# Fitting a nanobody to the surface of DsrB

The surface that this nanobody covers on DsrB, a small protein from Rouxiella badensis, is made of strands and their neighboring loops. It mixes aromatic and aliphatic side chains with several acidic ones. The binder, 126 residues long, meets it mainly through its CDR2 and CDR3 loops.

Target sequence: MGQIMKVNDLVTVKTDGGVRREGTVLEVETFYEGVMYLVALEDYPAGIWFFNESQSKDGTFVEPRDA

Starting binder sequence: DVQLVESGGGLVQAGGSLRVSCAASGRTSSIYTMGWFRQAPGKEREFVAAINWDIGSTYYADSVKGRFTISRDSAKNTVYLQMNSLKPEDTAVYYCAAPSRLIGGGTSRPRFYDYWGQGTQVTVSS

The predicted pose of the binder on its target:
Amino acid sequence: MGQIMKVNDLVTVKTDGGVRREGTVLEVETFYEGVMYLVALEDYPAGIWFFNESQSKDGTFVEPRDA
Amino acid sequence: DVQLVESGGGLVQAGGSLRVSCAASGRTSSIYTMGWFRQAPGKEREFVAAINWDIGSTYYADSVKGRFTISRDSAKNTVYLQMNSLKPEDTAVYYCAAPSRLIGGGTSRPRFYDYWGQGTQVTVSS
């Protein structure tokens, strides 16, 4: 149950209305404030970036799938 | 490159409403996220709201939730911030910003935005 996902991990991403979409991590960037993930989705195979803030009050945008 | 121009600022009484606009021009075909920030005199620029219209996400700073609504008009590459129930504390220069990367959500820090407008002044009188 790691907090930081890695390249090729299967994940879900948060969208409007709380619906989570399935994706695959393509890149990971670590910042002081949190971790940014490039996540491939079905309609975005080159990926779209999501940011997980370290102390987020609104939960996390990127979560492990099948963890 | 991308140019952002804000408009619609002005003077409004507390409790009133105002809508500011951000028009994007230039190489806008890959711009799917825009955000609003504001800066009061002597303070750091703070996040207000952001929208990604491709995956359909909106997110707001706690201080404006329920009062401000971010939206867009894809026909004009224009994003709006509807500000209701305005307070003197909302007085600031409002900046729109866009990242150079495709961001789906979670970014509330100025460091993730590469393009910035020059700002529009909003003044809320008591």
């Amino acid at each position: 149950m790691g907090q930081i996902m890695k390249v090729n991990d299967l994940v879900t991403v948060k969208t409007d209305g709380g619906v989570r979409r399935e994706g695959t991590v393509l890149e990971v960037e670590t910042f002081y404030e949190g971790v940014m993930y490039l996540v491939a989705l079905e309609d975005y195979p080159a990926g779209i970036w999501f940011f997980n803030e370290s102390q987020s009050k609104d939960g996390t945008f990127v979560e492990p799938r099948d963890a | 490159d991308v140019q952002l121009v804000e408009s619609g600022g002005g003077l409004v009484q507390a409790g009133g409403s105002l809508r500011v606009s951000c028009a994007a021009s230039g190489r806008t075909s890959s711009i799917y996220t825009m955000g609003w920030f504001r800066q009061a005199p002597g303070k750091e620029r703070e996040f207000v709201a952001a929208i990604n219209w491709d995956i359909g996400s909106t997110y707001y700073a706690d201080s404006v939730k329920g009062r401000f609504t971010i939206s867009r008009d894809s026909a004009k590459n224009t994003v709006y911030l509807q500000m209701n129930s305005l307070k003197p504390e909302d007085t600031a220069v409002y900046y729109c910003a866009a990242p150079s990367r495709l961001i789906g959500g979670g970014t509330s820090r100025p460091r993730f935005y590469d393009y910035w407008g020059q700002g529009t002044q909003v003044t809320v009188s008591s």

Numbering runs sequentially along each chain and follows no antibody scheme. All structures and binding changes here come from a prediction model's assessment of each variant, and none is measured. Every trial mutates the reference, the best design so far, and is compared with it.

## The acidic residues and the aromatic patch

Trial 1. What does R101Y do? Binder R101, in CDR3, forms a salt bridge with target E29 and lies against M36 and W49.

Result: The calculation disfavors it, and the variant has no reliable placement on the target. Tyrosine cannot keep the charge pairing, which may matter in the starting interface.

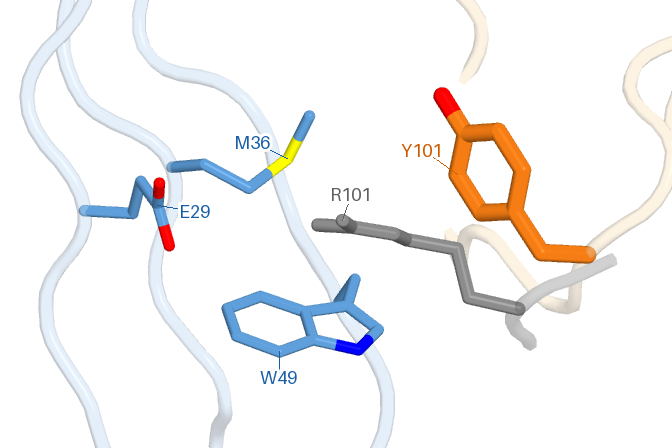
R101Y beside target E29, M36 and W49, with the old side chain gray, the new one orange and target residues blue. Only one of the repeated predictions is pictured each time, with dashes for its possible hydrogen bonds; the text counts only contacts that most of the models share.

Trial 2. How does T58Q + R109S fare? Binder T58, in CDR2, has a backbone hydrogen bond with target D16. R109, in CDR3, rests on target E33 and pairs with E53.

Result: The predicted loss is large, and the binding geometry becomes uncertain. Removing a positive charge beside two glutamates is a plausible cause, but neither mutation is tested alone.

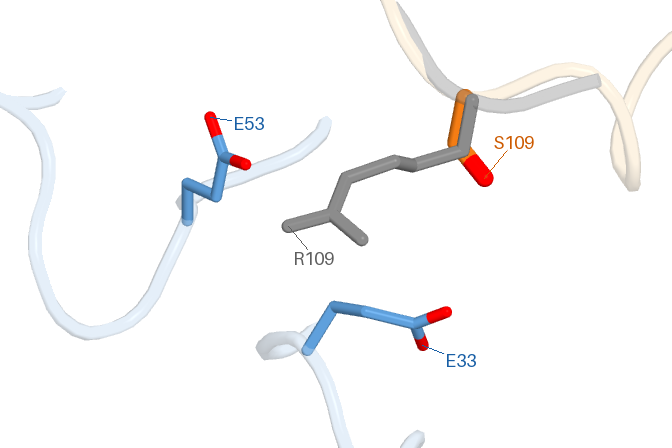
R109S near target E33 and E53, with the variant laid onto the earlier design's pose.

Trial 3. What follows from R101M + G106I? Binder R101 pairs with target E29 and contacts M36 and W49, while G106, also in CDR3, only grazes F51 and F61.

Result: By the model, this variant is far less likely to bind, and it cannot be placed with confidence. Losing the charge, stiffening the loop with a branched residue, or both could be responsible.

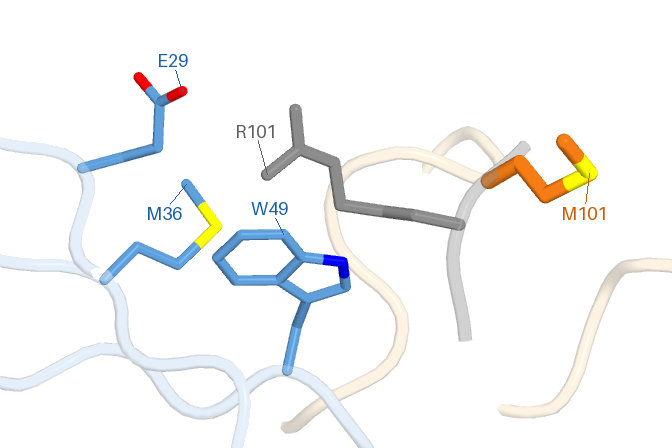
R101M with target E29, M36 and W49.

Trial 4. What is the effect of F112R? Binder F112, in CDR3, nestles against target F31, M36 and F51.

Result: The predicted effect is negative, with no dependable pose. A charged side chain probably suits this nonpolar cluster poorly, even with target E33 nearby.

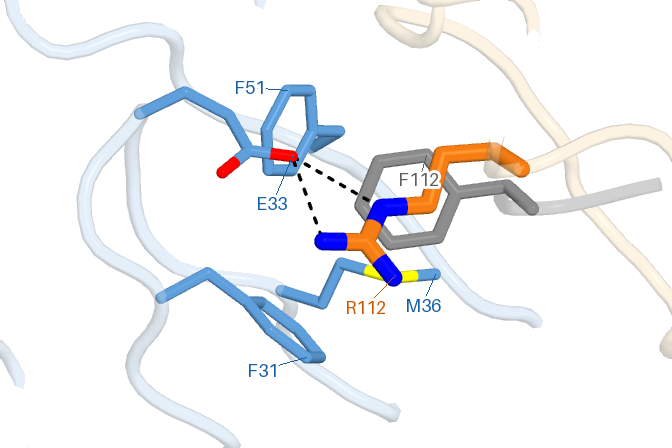
F112R among target F31, E33, M36 and F51.

Trial 5. And F112Y, at the same contact with target F31, M36 and F51?

Result: This too is inferior by the score, and its position on the target is unresolved. Only a hydroxyl is added, which suggests that the site has little tolerance for polarity or extra length.

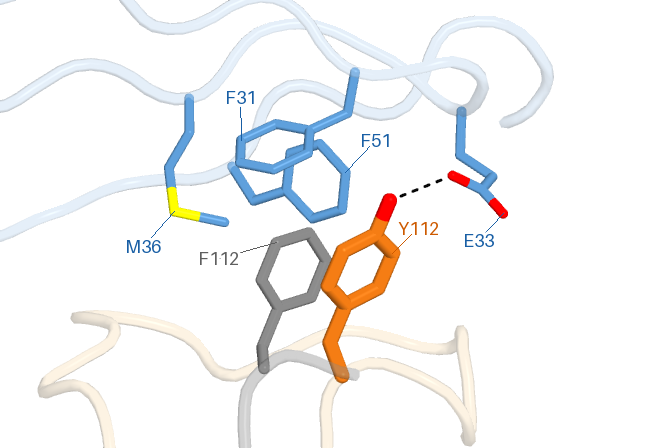
F112Y among target F31, E33, M36 and F51.

## The strand edge and its surroundings

Trial 6. What does G106L do? Binder G106 makes only glancing contact with target F51 and F61.

Result: It is a predicted loss, and the model finds no convincing arrangement. Leucine may offer too little in return for the backbone freedom of glycine.

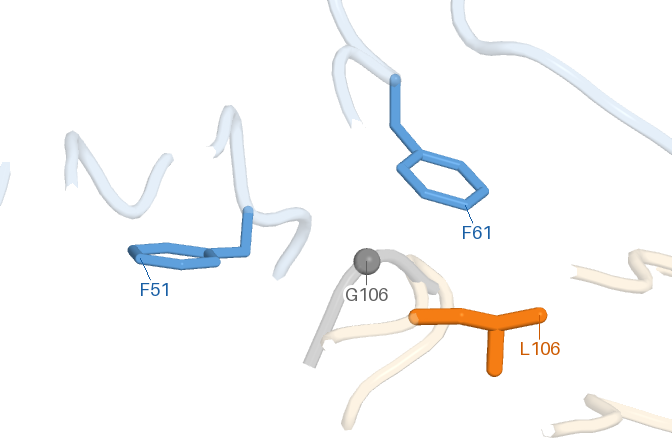
G106L near target F51 and F61.

Trial 7. How does S108F compare? Binder S108, in CDR3, just brushes target E53.

Result: The score is essentially level. The new ring reaches target F61. Elsewhere, binder D54 gains a backbone hydrogen bond with target Y44 and binder S57 meets target D16, but binder I55 leaves target F50. These changes may offset one another.

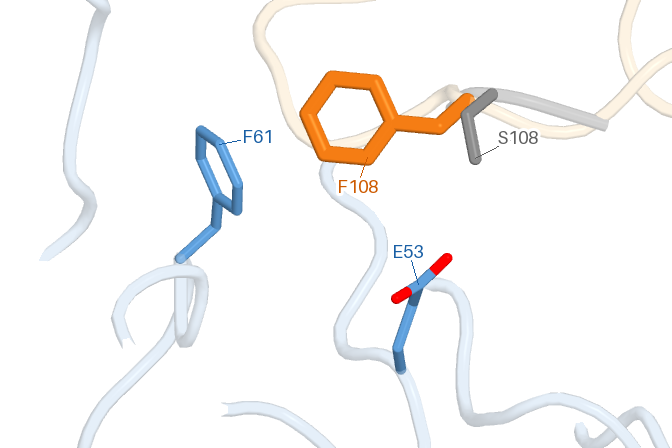
S108F with target E53 and F61.

Trial 8. What happens with G104D? Binder G104, in CDR3, is hydrogen bonded to target W49, backbone to backbone.

Result: The predicted effect is neutral. Aspartate keeps that bond and touches target F50, which binder I55 no longer contacts. Binder D54 gains a backbone bond with target Y44, and binder Y59 meets target D16. Since the bond to W49 needs no side chain, it can plausibly survive substitution.

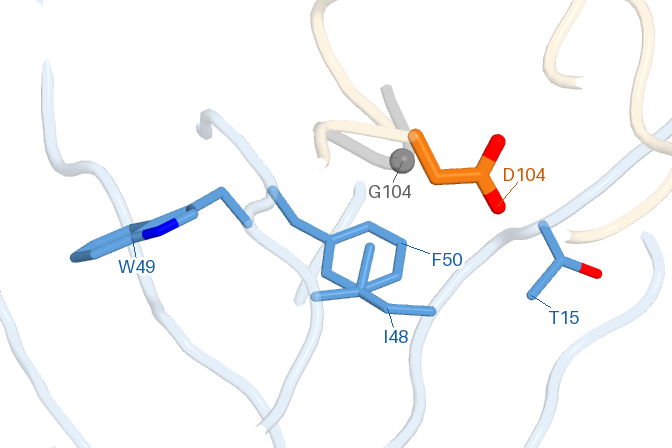
G104D beside target T15, I48, W49 and F50.

Trial 9. What about G104W, at the same backbone link to target W49?

Result: The calculation shows no real preference. Tryptophan preserves the bond and spreads over target T15, L41, I48 and F50, while binder I55 again loses F50. The ring may be replacing existing packing as much as adding to it.

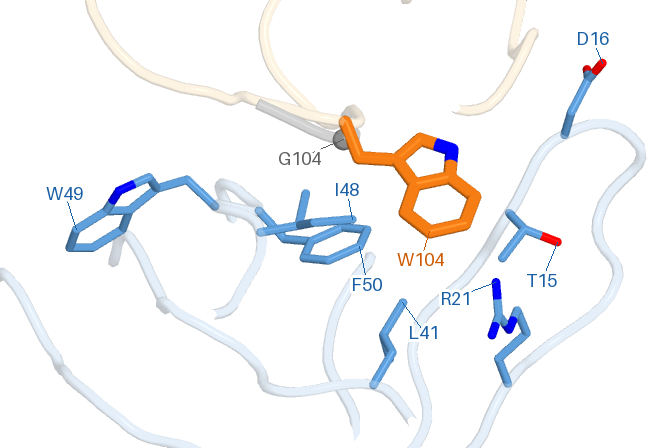
G104W with target T15, L41, I48, W49 and F50 among the residues drawn.

Trial 10. How does G106M fare, where the binder's glycine skims target F51 and F61?

Result: The model makes it less likely to bind. Methionine does settle against target F61, and binder S57 gains contact with target D16, so the contacts do not explain the decline.

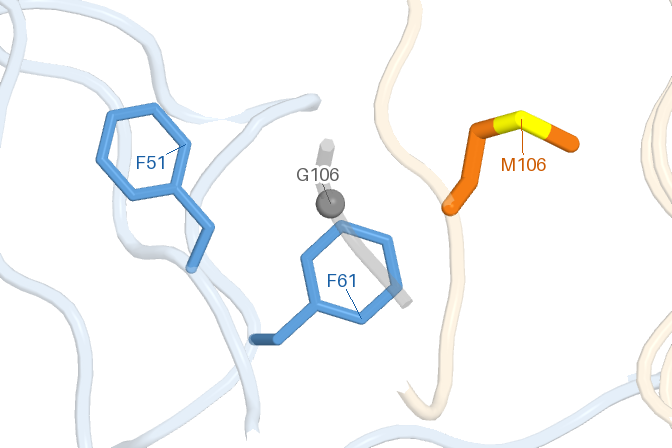
G106M near target F51 and F61.

Trial 11. What comes of D54E + T107Y? Binder D54, in CDR2, touches and hydrogen bonds to target Y44. T107, in CDR3, leans on target F51.

Result: Predicted binding is about unchanged. E54 stays against Y44, now with a backbone hydrogen bond, while Y107 finds no lasting partner. Binder R111 takes over packing on target E33 from R109, and binder I55 loses target F50. The pair seems tolerated, although opposing effects could be hidden. The starting design is still the reference.

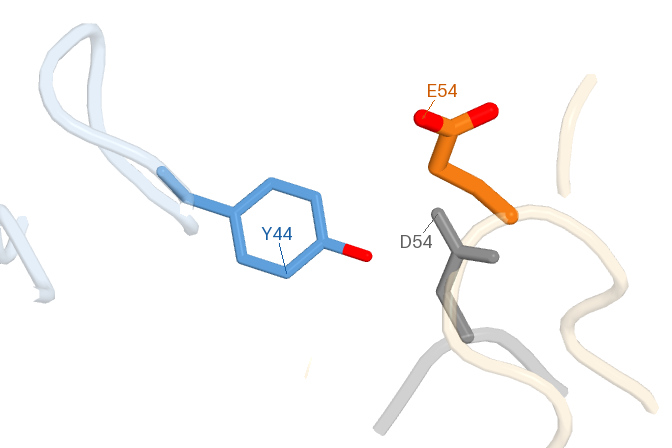
D54E beside target Y44.

## Around target W49 and F61

Trial 12. What does L102Y + I103L do in CDR3? Binder L102 lies on target Y44 and I48 and shares a backbone hydrogen bond with W49. I103 is only loosely in touch with target M36, I48 and W49.

Result: The predicted gain is large, and this variant becomes the reference. Y102 keeps the contacts of leucine, and L103 now sits against M36 and W49. In CDR2, binder Y59 gains a hydrogen bond to target S56 and contact with F61. A broader ring and a branch point farther from the backbone may seat the loop better, but the credit cannot be divided between the mutations.

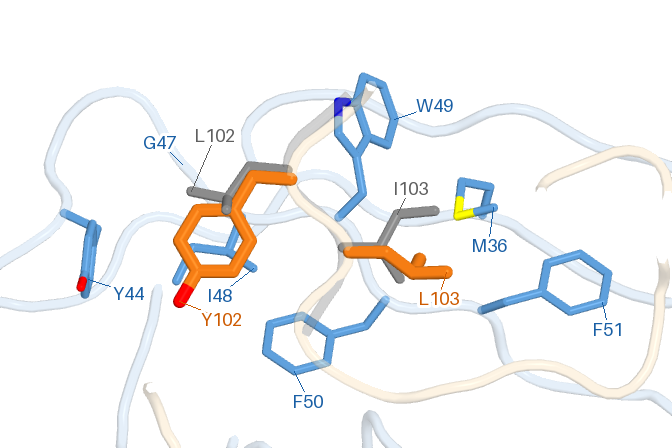
L102Y + I103L with target M36, Y44, I48 and W49 among the residues drawn.

Trial 13. What does R101Y do in this background? Binder R101 pairs with target E29 and rests on W49.

Result: This time the calculation is indifferent. Tyrosine stays on W49 without the salt bridge. The contrast with trial 1 suggests that better packing next door makes the charge dispensable. The reference keeps R101.

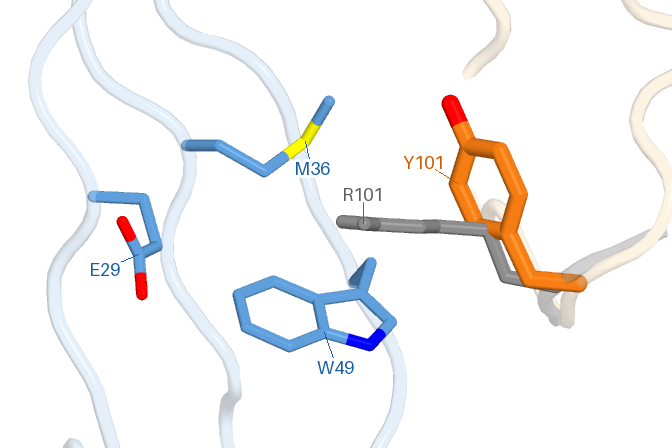
R101Y with target E29, M36 and W49.

Trial 14. What is the effect of Y59F? Binder Y59 hydrogen bonds to target E53 and S56 and lies against E53, D58, G59 and F61.

Result: The variant is inferior by the score. Phenylalanine retains the packing but neither hydrogen bond, pointing to the hydroxyl as useful beside this polar stretch.

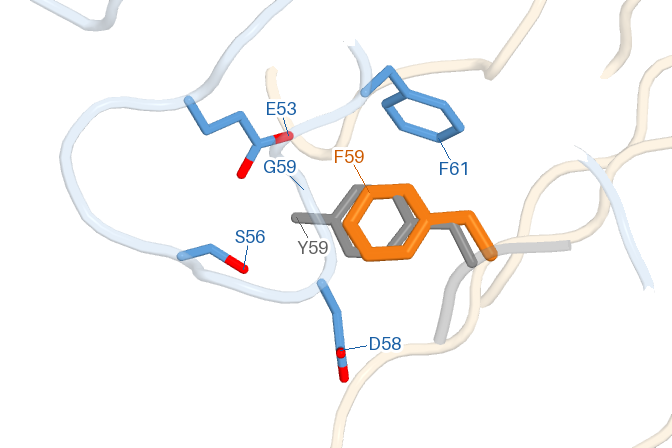
Y59F beside target E53, S56, D58, G59 and F61.

Trial 15. How does G106Y compare? In the current reference, binder G106 only grazes target F61.

Result: The calculation favors it, so it is carried forward with Y102 and L103. Tyrosine rests on F61, and CDR2 shifts its hold: binder I55 reaches target T15, and binder S57 touches and hydrogen bonds to target D16, while binder G56 and T58 lose their bonds to D16. An aromatic ring may suit F61 better than leucine or methionine, though those were tried in the starting background.

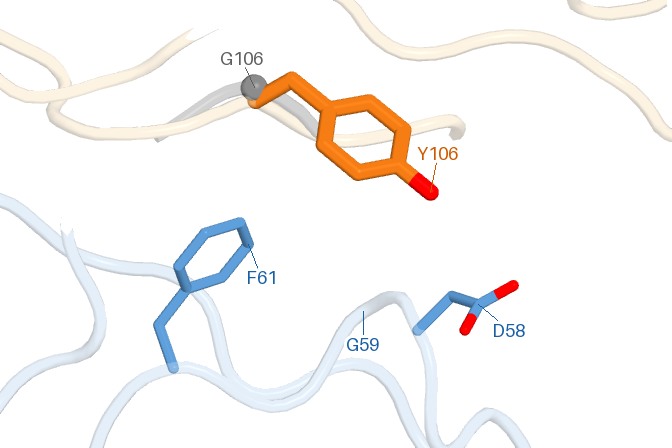
G106Y near target D58, G59 and F61.

## Target E53 and E33

Trial 16. What follows from S108G? Binder S108 now makes both backbone and side-chain hydrogen bonds with target E53.

Result: The predicted effect is strongly negative. Glycine holds no stable contact, binder I55 loses target F50, and binder S57 loses its bond to target D16. Serine probably steadies the loop in this background. The neutral S108F result came when the position scarcely engaged E53, and phenylalanine also lacks the flexibility of glycine.

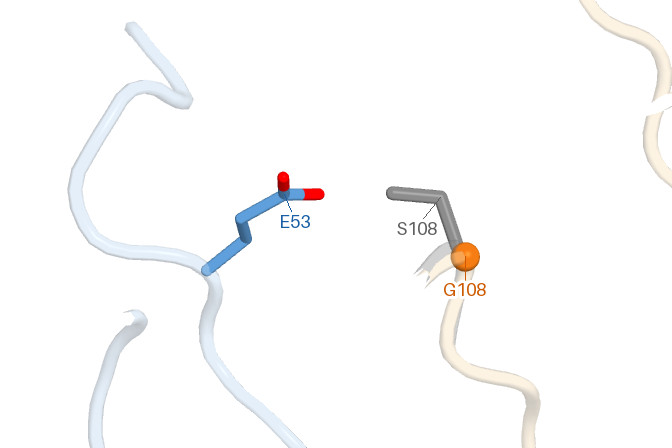
S108G beside target E53.

Trial 17. What does R111H do? Binder R111, in CDR3, lies on target F31 and forms a salt bridge with E33.

Result: The mutant is less likely to bind, by the model. Histidine hydrogen bonds to E33 but gives up F31. Binder I55 also loses target F50, and binder S57 parts from target D16. The shorter, mostly uncharged side chain apparently cannot do both of arginine's jobs.

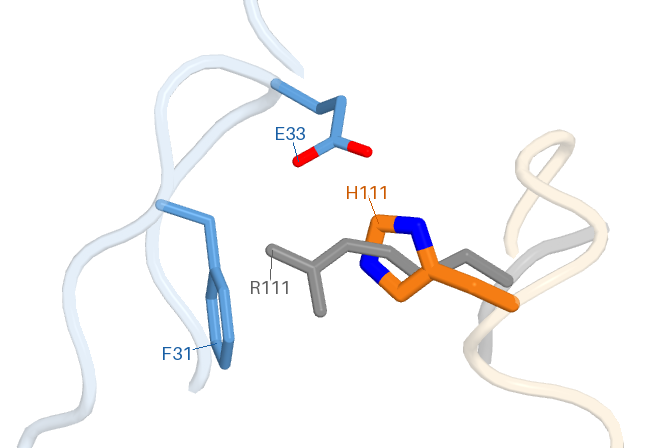
R111H with target F31 and E33.

## What this target wants from a binder

The best design carries L102Y + I103L + G106Y. It is far superior to the start by the score, although its predicted interface is only moderately confident.

Final binder sequence: DVQLVESGGGLVQAGGSLRVSCAASGRTSSIYTMGWFRQAPGKEREFVAAINWDIGSTYYADSVKGRFTISRDSAKNTVYLQMNSLKPEDTAVYYCAAPSRYLGGYTSRPRFYDYWGQGTQVTVSS

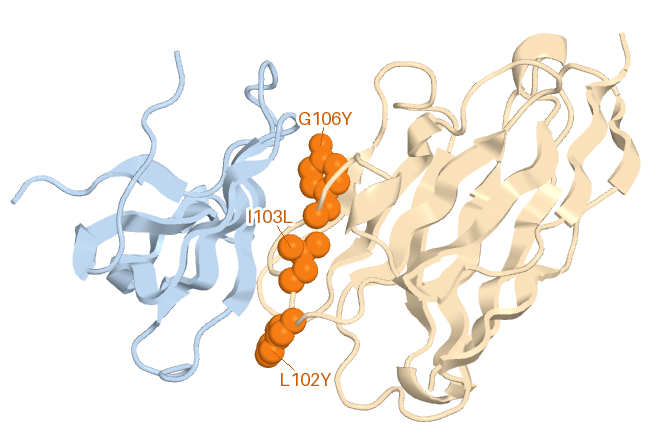
The whole final complex, with the target pale blue, the binder pale orange and side chains that differ from the start as orange spheres.

The predictions favor a CDR3 that holds target W49 through the backbone at binder positions 102 and 104, with close packing around it. Y102 covers target Y44 and I48 and L103 meets W49, a combination supported only as a pair. Tyrosine at 106 suits target F61, and phenylalanine at 112 suits the cluster of F31, M36 and F51. In CDR2, binder D54, I55 and S57 extend the interface over target Y44, F50 and D16.

At the acidic residues, the calculations favor arginine at binder 111 for target E33 and serine at 108 for E53. They also prefer tyrosine to phenylalanine at 59, although the final model shows only its packing on target F61. Binder R101 pairs with target E29, but tyrosine does about as well once Y102 and L103 are present. Binder R109 is prudent to keep, though it is never tested alone.

The predictions discourage arginine or tyrosine at 112, glycine at 108, histidine at 111 and, at least in the starting background, leucine or methionine at 106. Extra contact alone is a poor guide: tryptophan at 104 covers more of the target with no predicted gain.